An exposed β-strand edge poses an awkward chemical problem. Its backbone offers a regular row of hydrogen bonds, but the surface around it mixes greasy, polar and charged groups, and a binder has to suit them all at once. The site here, on a bacterial MaoC-like domain-containing protein, is such an edge, flanked by helices and loops. Nothing below rests on measurement: every structure and effect is a prediction.

The target sequence: MKRPQRYWEDVQVGEELPGFSLEINTRRIFLQISGTQDWYPLHFDSQFARRAGHPDLFMNTGFIQGALVRVITDWMGDEGFLKKLYFEMRRQQRPGDVMVCKGRVVDKYVRDGQHYVECEVWAENEREGITTPGRAWIILPTRGP

The starting design, a 69-residue minibinder: DDVIRVEIDLDRLGDEDDGGSRRYRIRVRVTVTDDDGDTEVFVFTIYFRAKDDDDYRRFLEYIFLFLVF

The two are predicted to dock like this:
Amino acid sequence: MKRPQRYWEDVQVGEELPGFSLEINTRRIFLQISGTQDWYPLHFDSQFARRAGHPDLFMNTGFIQGALVRVITDWMGDEGFLKKLYFEMRRQQRPGDVMVCKGRVVDKYVRDGQHYVECEVWAENEREGITTPGRAWIILPTRGP
Amino acid sequence: DDVIRVEIDLDRLGDEDDGGSRRYRIRVRVTVTDDDGDTEVFVFTIYFRAKDDDDYRRFLEYIFLFLVF
Repeated sequence: MKRPQRYWEDVQVGEELPGFSLEINTRRIFLQISGTQDWYPLHFDSQFARRAGHPDLFMNTGFIQGALVRVITDWMGDEGFLKKLYFEMRRQQRPGDVMVCKGRVVDKYVRDGQHYVECEVWAENEREGITTPGRAWIILPTRGP
Repeated sequence: DDVIRVEIDLDRLGDEDDGGSRRYRIRVRVTVTDDDGDTEVFVFTIYFRAKDDDDYRRFLEYIFLFLVF
């Protein structure tokens, strides 16, 4: 399915990206582990997680990184280019949480002939607030003459 | 608890091949800081070839199939 193309001229600083949300449950975590081969016990063994000082098992970094990328790619369109992504794993997404992924344009500018947009992008849940703050740098096409 | 910071830089490499495909370099820097302030840094470089934007996007969304954290 094609997404609408975003053009640099049409982007407004302060604009909110559509984002998305999804329920975190053990089935989804196991599907991610099977696909990524991330078998570190914090992601599938509640007793191990509790012995390590966590309340329960939690979603791995790779899944959350992919979710933040999706916030950007759903918005920027096919001709956009995600140049850089930065994020911090501050708090966890655990079974029973609804992970809400959001973004907002914080700056736009031209650098080296390329039309950049900077976005905040993050994941949150009701239990812990922002769990994964981040920032993205995107190059967008112009409408041109 | 430990704080994990991730930086991901993406670059298009070189000229397109005869088939029109593009090469990409993805550089990932993961910094893990414990409660005492001690840090450990892990650096990964992934090279990827894509024929169109859908392949590139799909790869970006699932880039960490081989990362363990």

The binder lays its first strand along the target's Lys83 to Met89 and rests its helix alongside. Each design makes one swap in the running best, which at first is this starting sequence.

Would F64W strengthen the binder's predicted grip? Phe64, in the binder's helix, only grazes the target's Thr36 and Gln65. No, modelled binding stays roughly where it was, and the swap is dropped. Tryptophan does settle against Thr36, but extra ring surface seems to buy little among these polar neighbours.

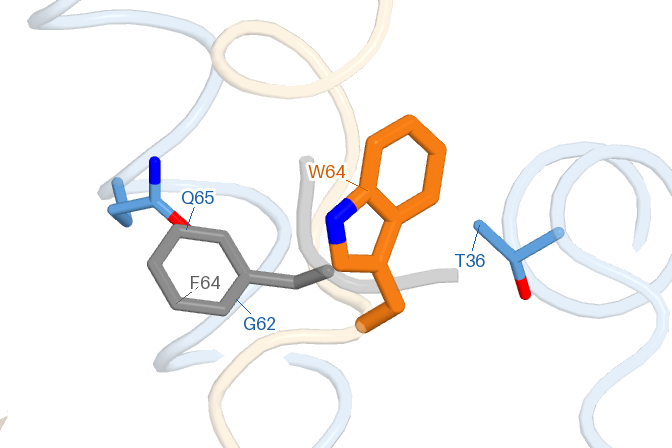
F64W beside the target's Thr36, Gly62 and Gln65, with the old side chain in gray, the new one in orange and target residues in blue. In every panel, a dashed line is a polar contact in that particular model; a bond that most other predictions lack is treated as absent in the text.

The binder's Glu7, on the first strand, leans on the target's Tyr86. Will reversing its charge with E7R let the binder engage more strongly? No, it is predicted to engage about as strongly, so glutamate stays. Arginine lies against the target's Lys84 instead, apparently trading one modest contact for another.

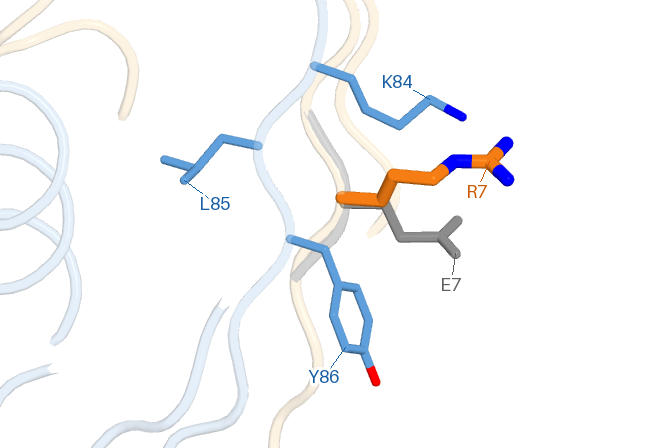
E7R with the target's Lys84, Leu85 and Tyr86.

Does F69M reduce the binder's hold? Phe69, its last residue, hydrogen-bonds through its backbone to the target's His43. No, the computed hold is unaffected, and the running best stands. Methionine lacks that bond and just brushes the target's Tyr40, while the binder's Glu61 and Ile63 pick up packing contacts that may compensate.

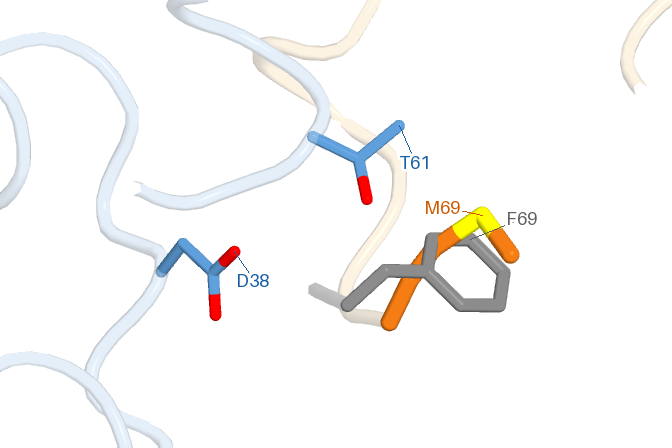
F69M near the target's Asp38 and Thr61.

Does the V3M variant lose affinity? The binder's Val3 sits at the start of the first strand, against the target's Arg90. No, predicted affinity is preserved, though with no gain the swap is set aside. Methionine rests on the same arginine, which suggests that valine already has all the reach this spot needs.

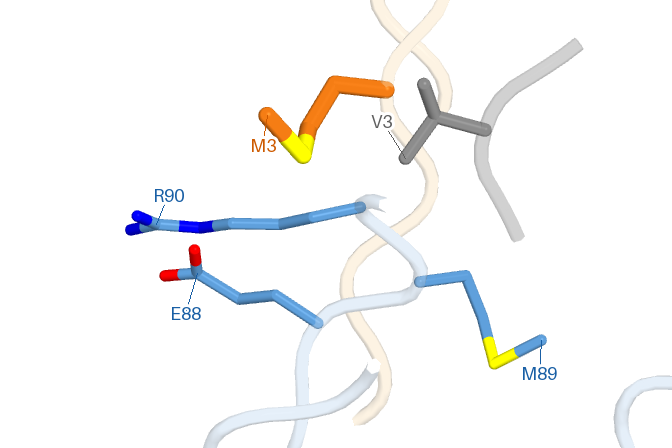
V3M with the target's Glu88, Met89 and Arg90.

Arg57 is a busy residue in the binder's helix. It packs against the target's Thr73 and Asp78, forms a salt bridge with Asp78, bonds to the backbone of Gly77 and Asp78, and sits near the like-charged Arg3. Would R57K strengthen the grip? No, predicted binding hardly moves, and arginine remains. Lysine keeps the backbone bonds and lies against the target's Met76 and Asp78. It gives up the salt bridge but also escapes Arg3, and the two effects may cancel.

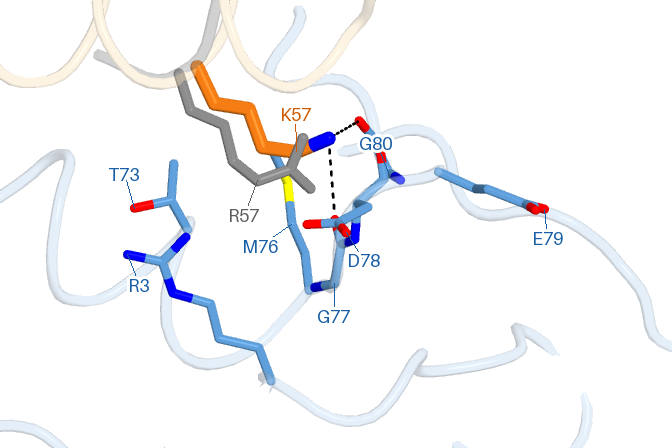
R57K among the target's Arg3, Thr73, Met76, Gly77 and Asp78.

Will L10Q let the binder engage more strongly? Its Leu10 nestles against the target's Phe81 and Lys83 and hydrogen-bonds to Lys83 through the backbone. No, modelled binding is about as strong, so leucine is kept. Glutamine loses the packing, preserves the backbone bonds and adds a bond to the backbone of the target's Leu82. The strand pairing probably matters more here than a greasy side chain.

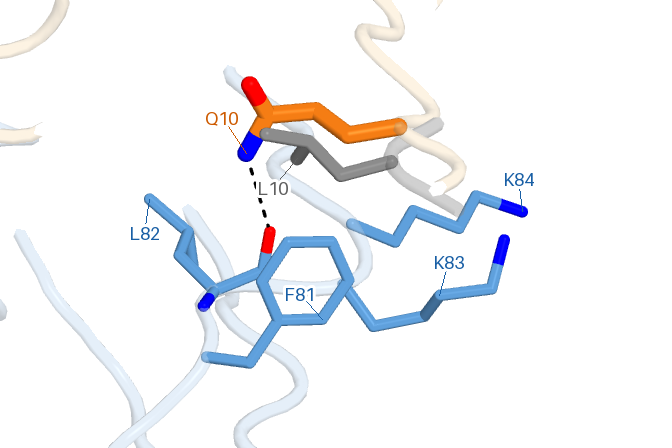
L10Q beside the target's Phe81, Leu82, Lys83 and Lys84.

Val68, in the binder's tail, makes only glancing contact with the target's Asp38 and Tyr40. Does V68K loosen the hold? No, the predicted hold is unchanged, and valine stays. Lysine bonds to the backbone of the target's Gln37 and lies against Asp38 without forming a salt bridge. Such contacts may do little more than replace those that lysine makes with water.

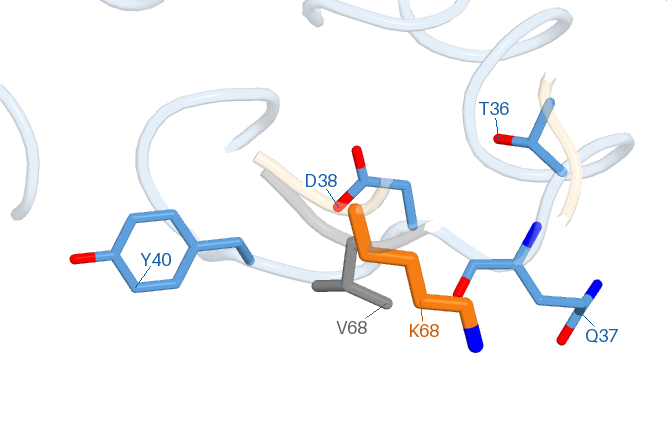
V68K with the target's Thr36, Gln37, Asp38 and Tyr40.

Does F64Q cost affinity? This returns to the binder's Phe64 and its faint contact with the target's Thr36 and Gln65. No, the design gains predicted affinity and becomes the running best. Glutamine hydrogen-bonds to the target's Gln32 and packs against Gly62. Nearby, the binder's Leu60 now meets the target's Val69 and its Leu67 meets Gly62, although its Glu61 loses a bond to Thr73. Since tryptophan made no difference, the likely explanation is that this polar patch prefers a slim hydrogen-bonding partner to a ring, letting the helix seat better.

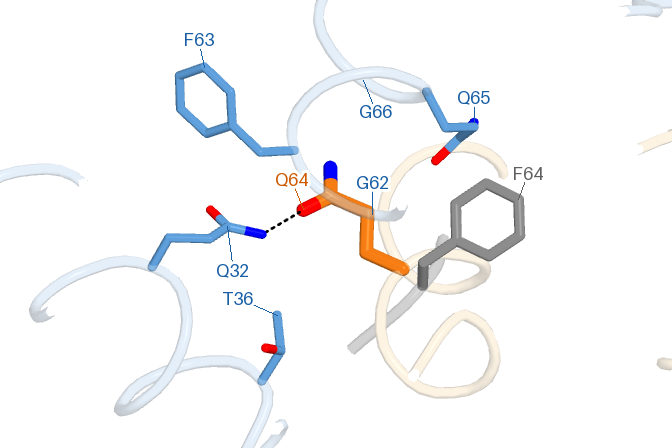
F64Q with target residues including Gln32, Thr36, Gly62 and Gln65.

The binder's Ile8 pairs backbone to backbone with the target's Leu85 and packs against Leu85 and Gln65. Would I8L strengthen the grip? No, it weakens the predicted grip and is discarded. Leucine keeps the same partners, so its own contacts do not explain the result. Isoleucine branches close to the backbone, which generally favors a strand, and that may be what is lost. The binder's Arg27 also comes near the target's like-charged Lys83.

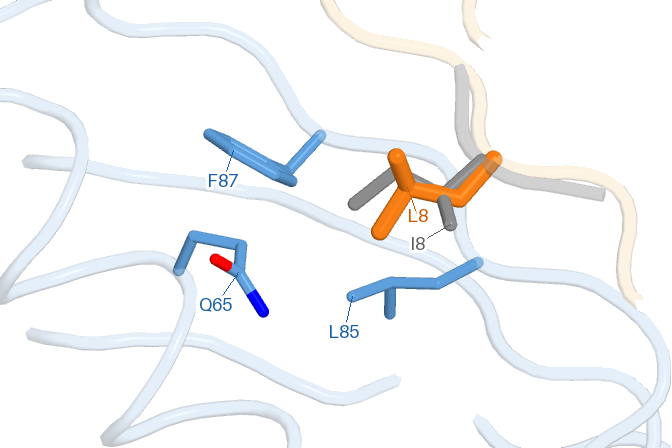
I8L with the target's Gln65, Leu85 and Phe87.

Will D53A let the binder engage more strongly? Its Asp53, at the start of the helix, has no lasting contact with the target. Yes, it is predicted to bind more strongly, and this is the new running best, carrying F64Q with it. Alanine tucks against the target's Asp78, the binder's Leu10 gains packing on Leu82 and Lys83, and its Gln64 adds a bond from its backbone to the target's Gln65. Removing a negative charge probably lets the helix approach the acidic Asp78 more comfortably. A residue can matter even when it touches nothing.

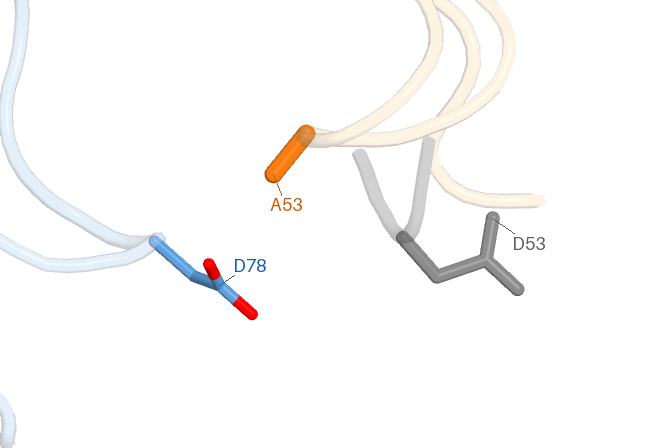
D53A beside the target's Asp78, with the old binder laid onto the new pose.

Next door, the binder's Asp52 sits in a loop and likewise has no regular partner on the target. Does D52N weaken the hold? No, the computed hold is unaffected, and the swap is not kept. Asparagine finds no partner either. Removing an acid seems to help only where it would lie close to the target's own negative charge.

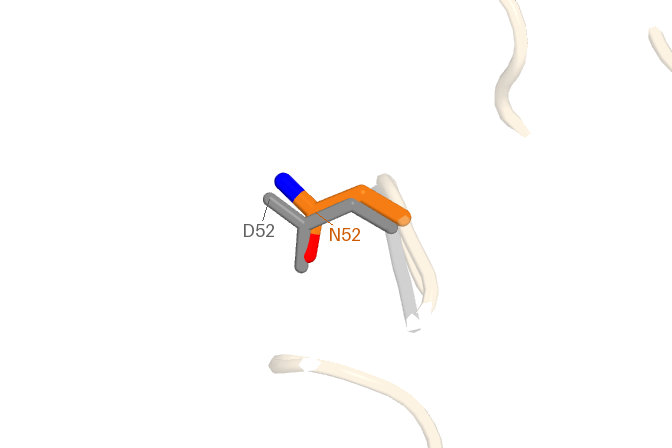
D52N, with no target residue close enough to be drawn.

Does the L67M variant lose affinity? In the running best, the binder's Leu67 fits against the target's Thr61, Gly62 and Gln65, and its backbone bonds to that of Gly62. Yes, predicted affinity is lost, so leucine stays. Methionine retains only the packing on Gly62, and the backbone bond disappears. A flexible, unbranched chain probably fills this spot less well than leucine's forked tip.

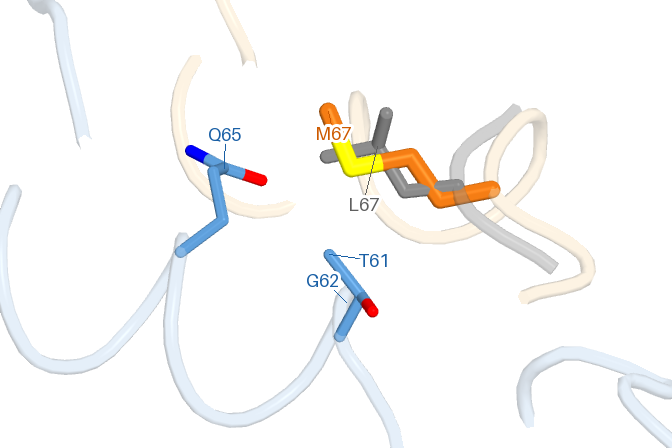
L67M with the target's Thr61, Gly62 and Gln65.

The binder's Leu10 now rests on the target's Phe81, Leu82 and Lys83, still with its backbone bonds to Lys83. Would L10I tighten the grip? No, modelled binding stays about level, and the running best is unchanged. Isoleucine keeps those bonds and the packing on Phe81 and Leu82. As with glutamine, the position appears forgiving while the strand pairing survives. The binder's Leu67 also loses its backbone bond to the target's Gly62, with no evident penalty.

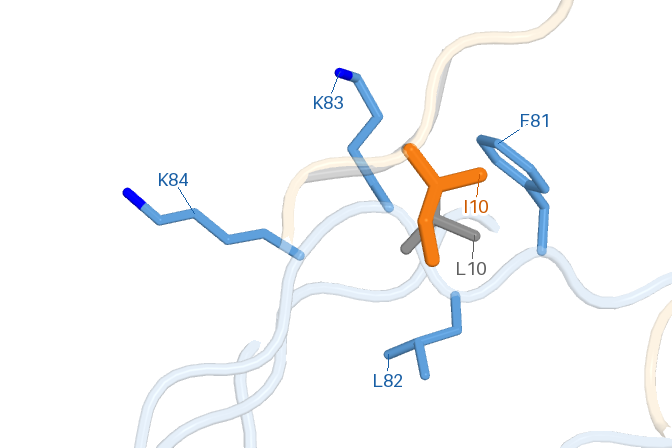
L10I with the target's Phe81, Leu82, Lys83 and Lys84.

Will F69H let the binder engage more strongly? In the running best, the backbone of its Phe69 bonds to the target's Asp38, His43 and Thr61. No, predicted binding is less strong, and phenylalanine remains. Histidine keeps the bonds to Asp38 and His43 but loses Thr61, and the binder's Leu67 no longer bonds to the target's Gly62. The more polar ring may seat the tail differently. Greasy methionine was tolerated here, although that was before the tail had these extra bonds to lose.

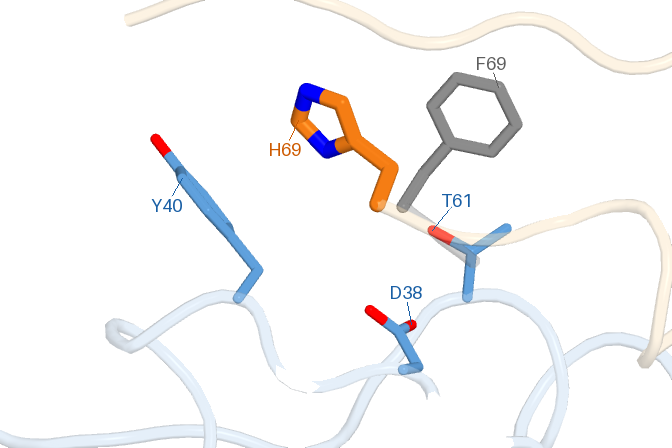
F69H near the target's Asp38, Tyr40 and Thr61.

Tyr24 reaches from the binder's second strand to lie against the target's Phe81. Does Y24S reduce the hold? Yes, the predicted hold is reduced, so tyrosine is retained. Serine makes no lasting contact with the target, and a new salt bridge between the binder's Glu7 and the target's Lys84 does not make up the difference. Phe81 likely needs the cover that a large side chain provides.

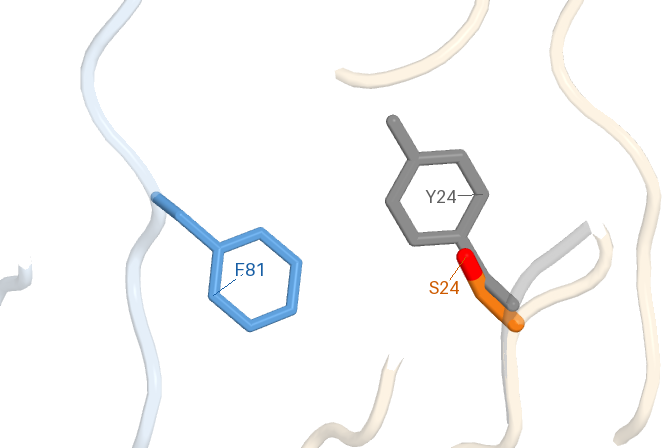
Y24S beside the target's Phe81.

Does L67F cost affinity? It replaces the binder's Leu67, with its packing on the target's Thr61, Gly62 and Gln65 and its backbone bond to Gly62. Yes, computed affinity falls, and the swap is dropped. Phenylalanine still reaches Gly62 and Gln65 but, like methionine, loses both Thr61 and the backbone bond. That bond also vanished harmlessly with L10I, so the fit of the side chain is the likelier cause.

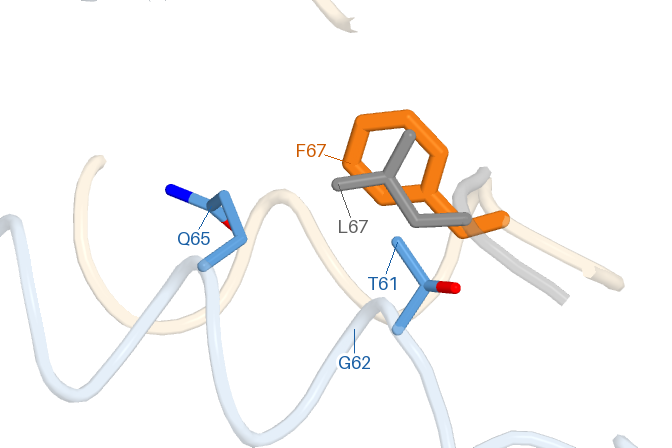
L67F with the target's Thr61, Gly62 and Gln65.

The best design overall carries D53A/F64Q. It is predicted to bind far better than the start, and its interface is modelled with confidence.

The final sequence: DDVIRVEIDLDRLGDEDDGGSRRYRIRVRVTVTDDDGDTEVFVFTIYFRAKDADDYRRFLEYIQLFLVF

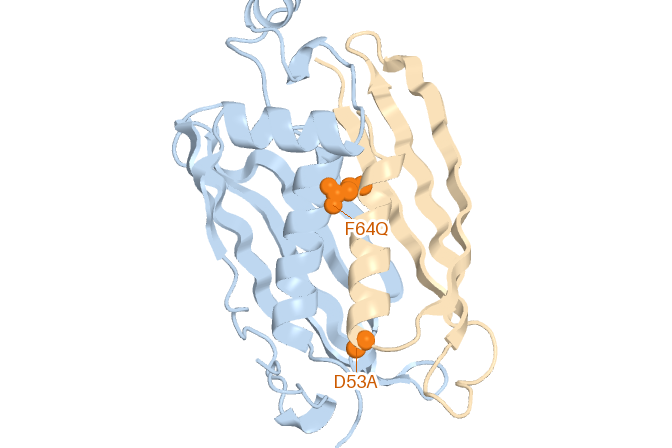
The final complex, with the target in pale blue, the binder in pale orange and the side chains that differ from the start as orange spheres.

What does this target want from a binder? The predictions favor a strand that pairs through binder positions 4, 6, 8 and 10 with the target's Met89, Phe87, Leu85 and Lys83. Isoleucine suits position 8 better than leucine, while positions 3, 7 and 10 tolerate the alternatives tried. They also favor a large side chain such as tyrosine at binder position 24, covering the target's Phe81 along with the binder's Leu10, Arg12 and Tyr56.

Along the binder's helix, the predictions favor a small, uncharged residue at 53 beside the target's Asp78, either arginine or lysine at 57, and glutamine at 64 to bond with the target's Gln32. In the tail, they favor leucine at 67 against the target's Thr61, Gly62 and Gln65, and phenylalanine over histidine at 69. The things to avoid are an acid at 53, an aromatic ring at 64, a stub at 24, and an unbranched or bulky replacement at 67. At this site, a side chain that matches the local shape and polarity is expected to do more than one that simply adds surface.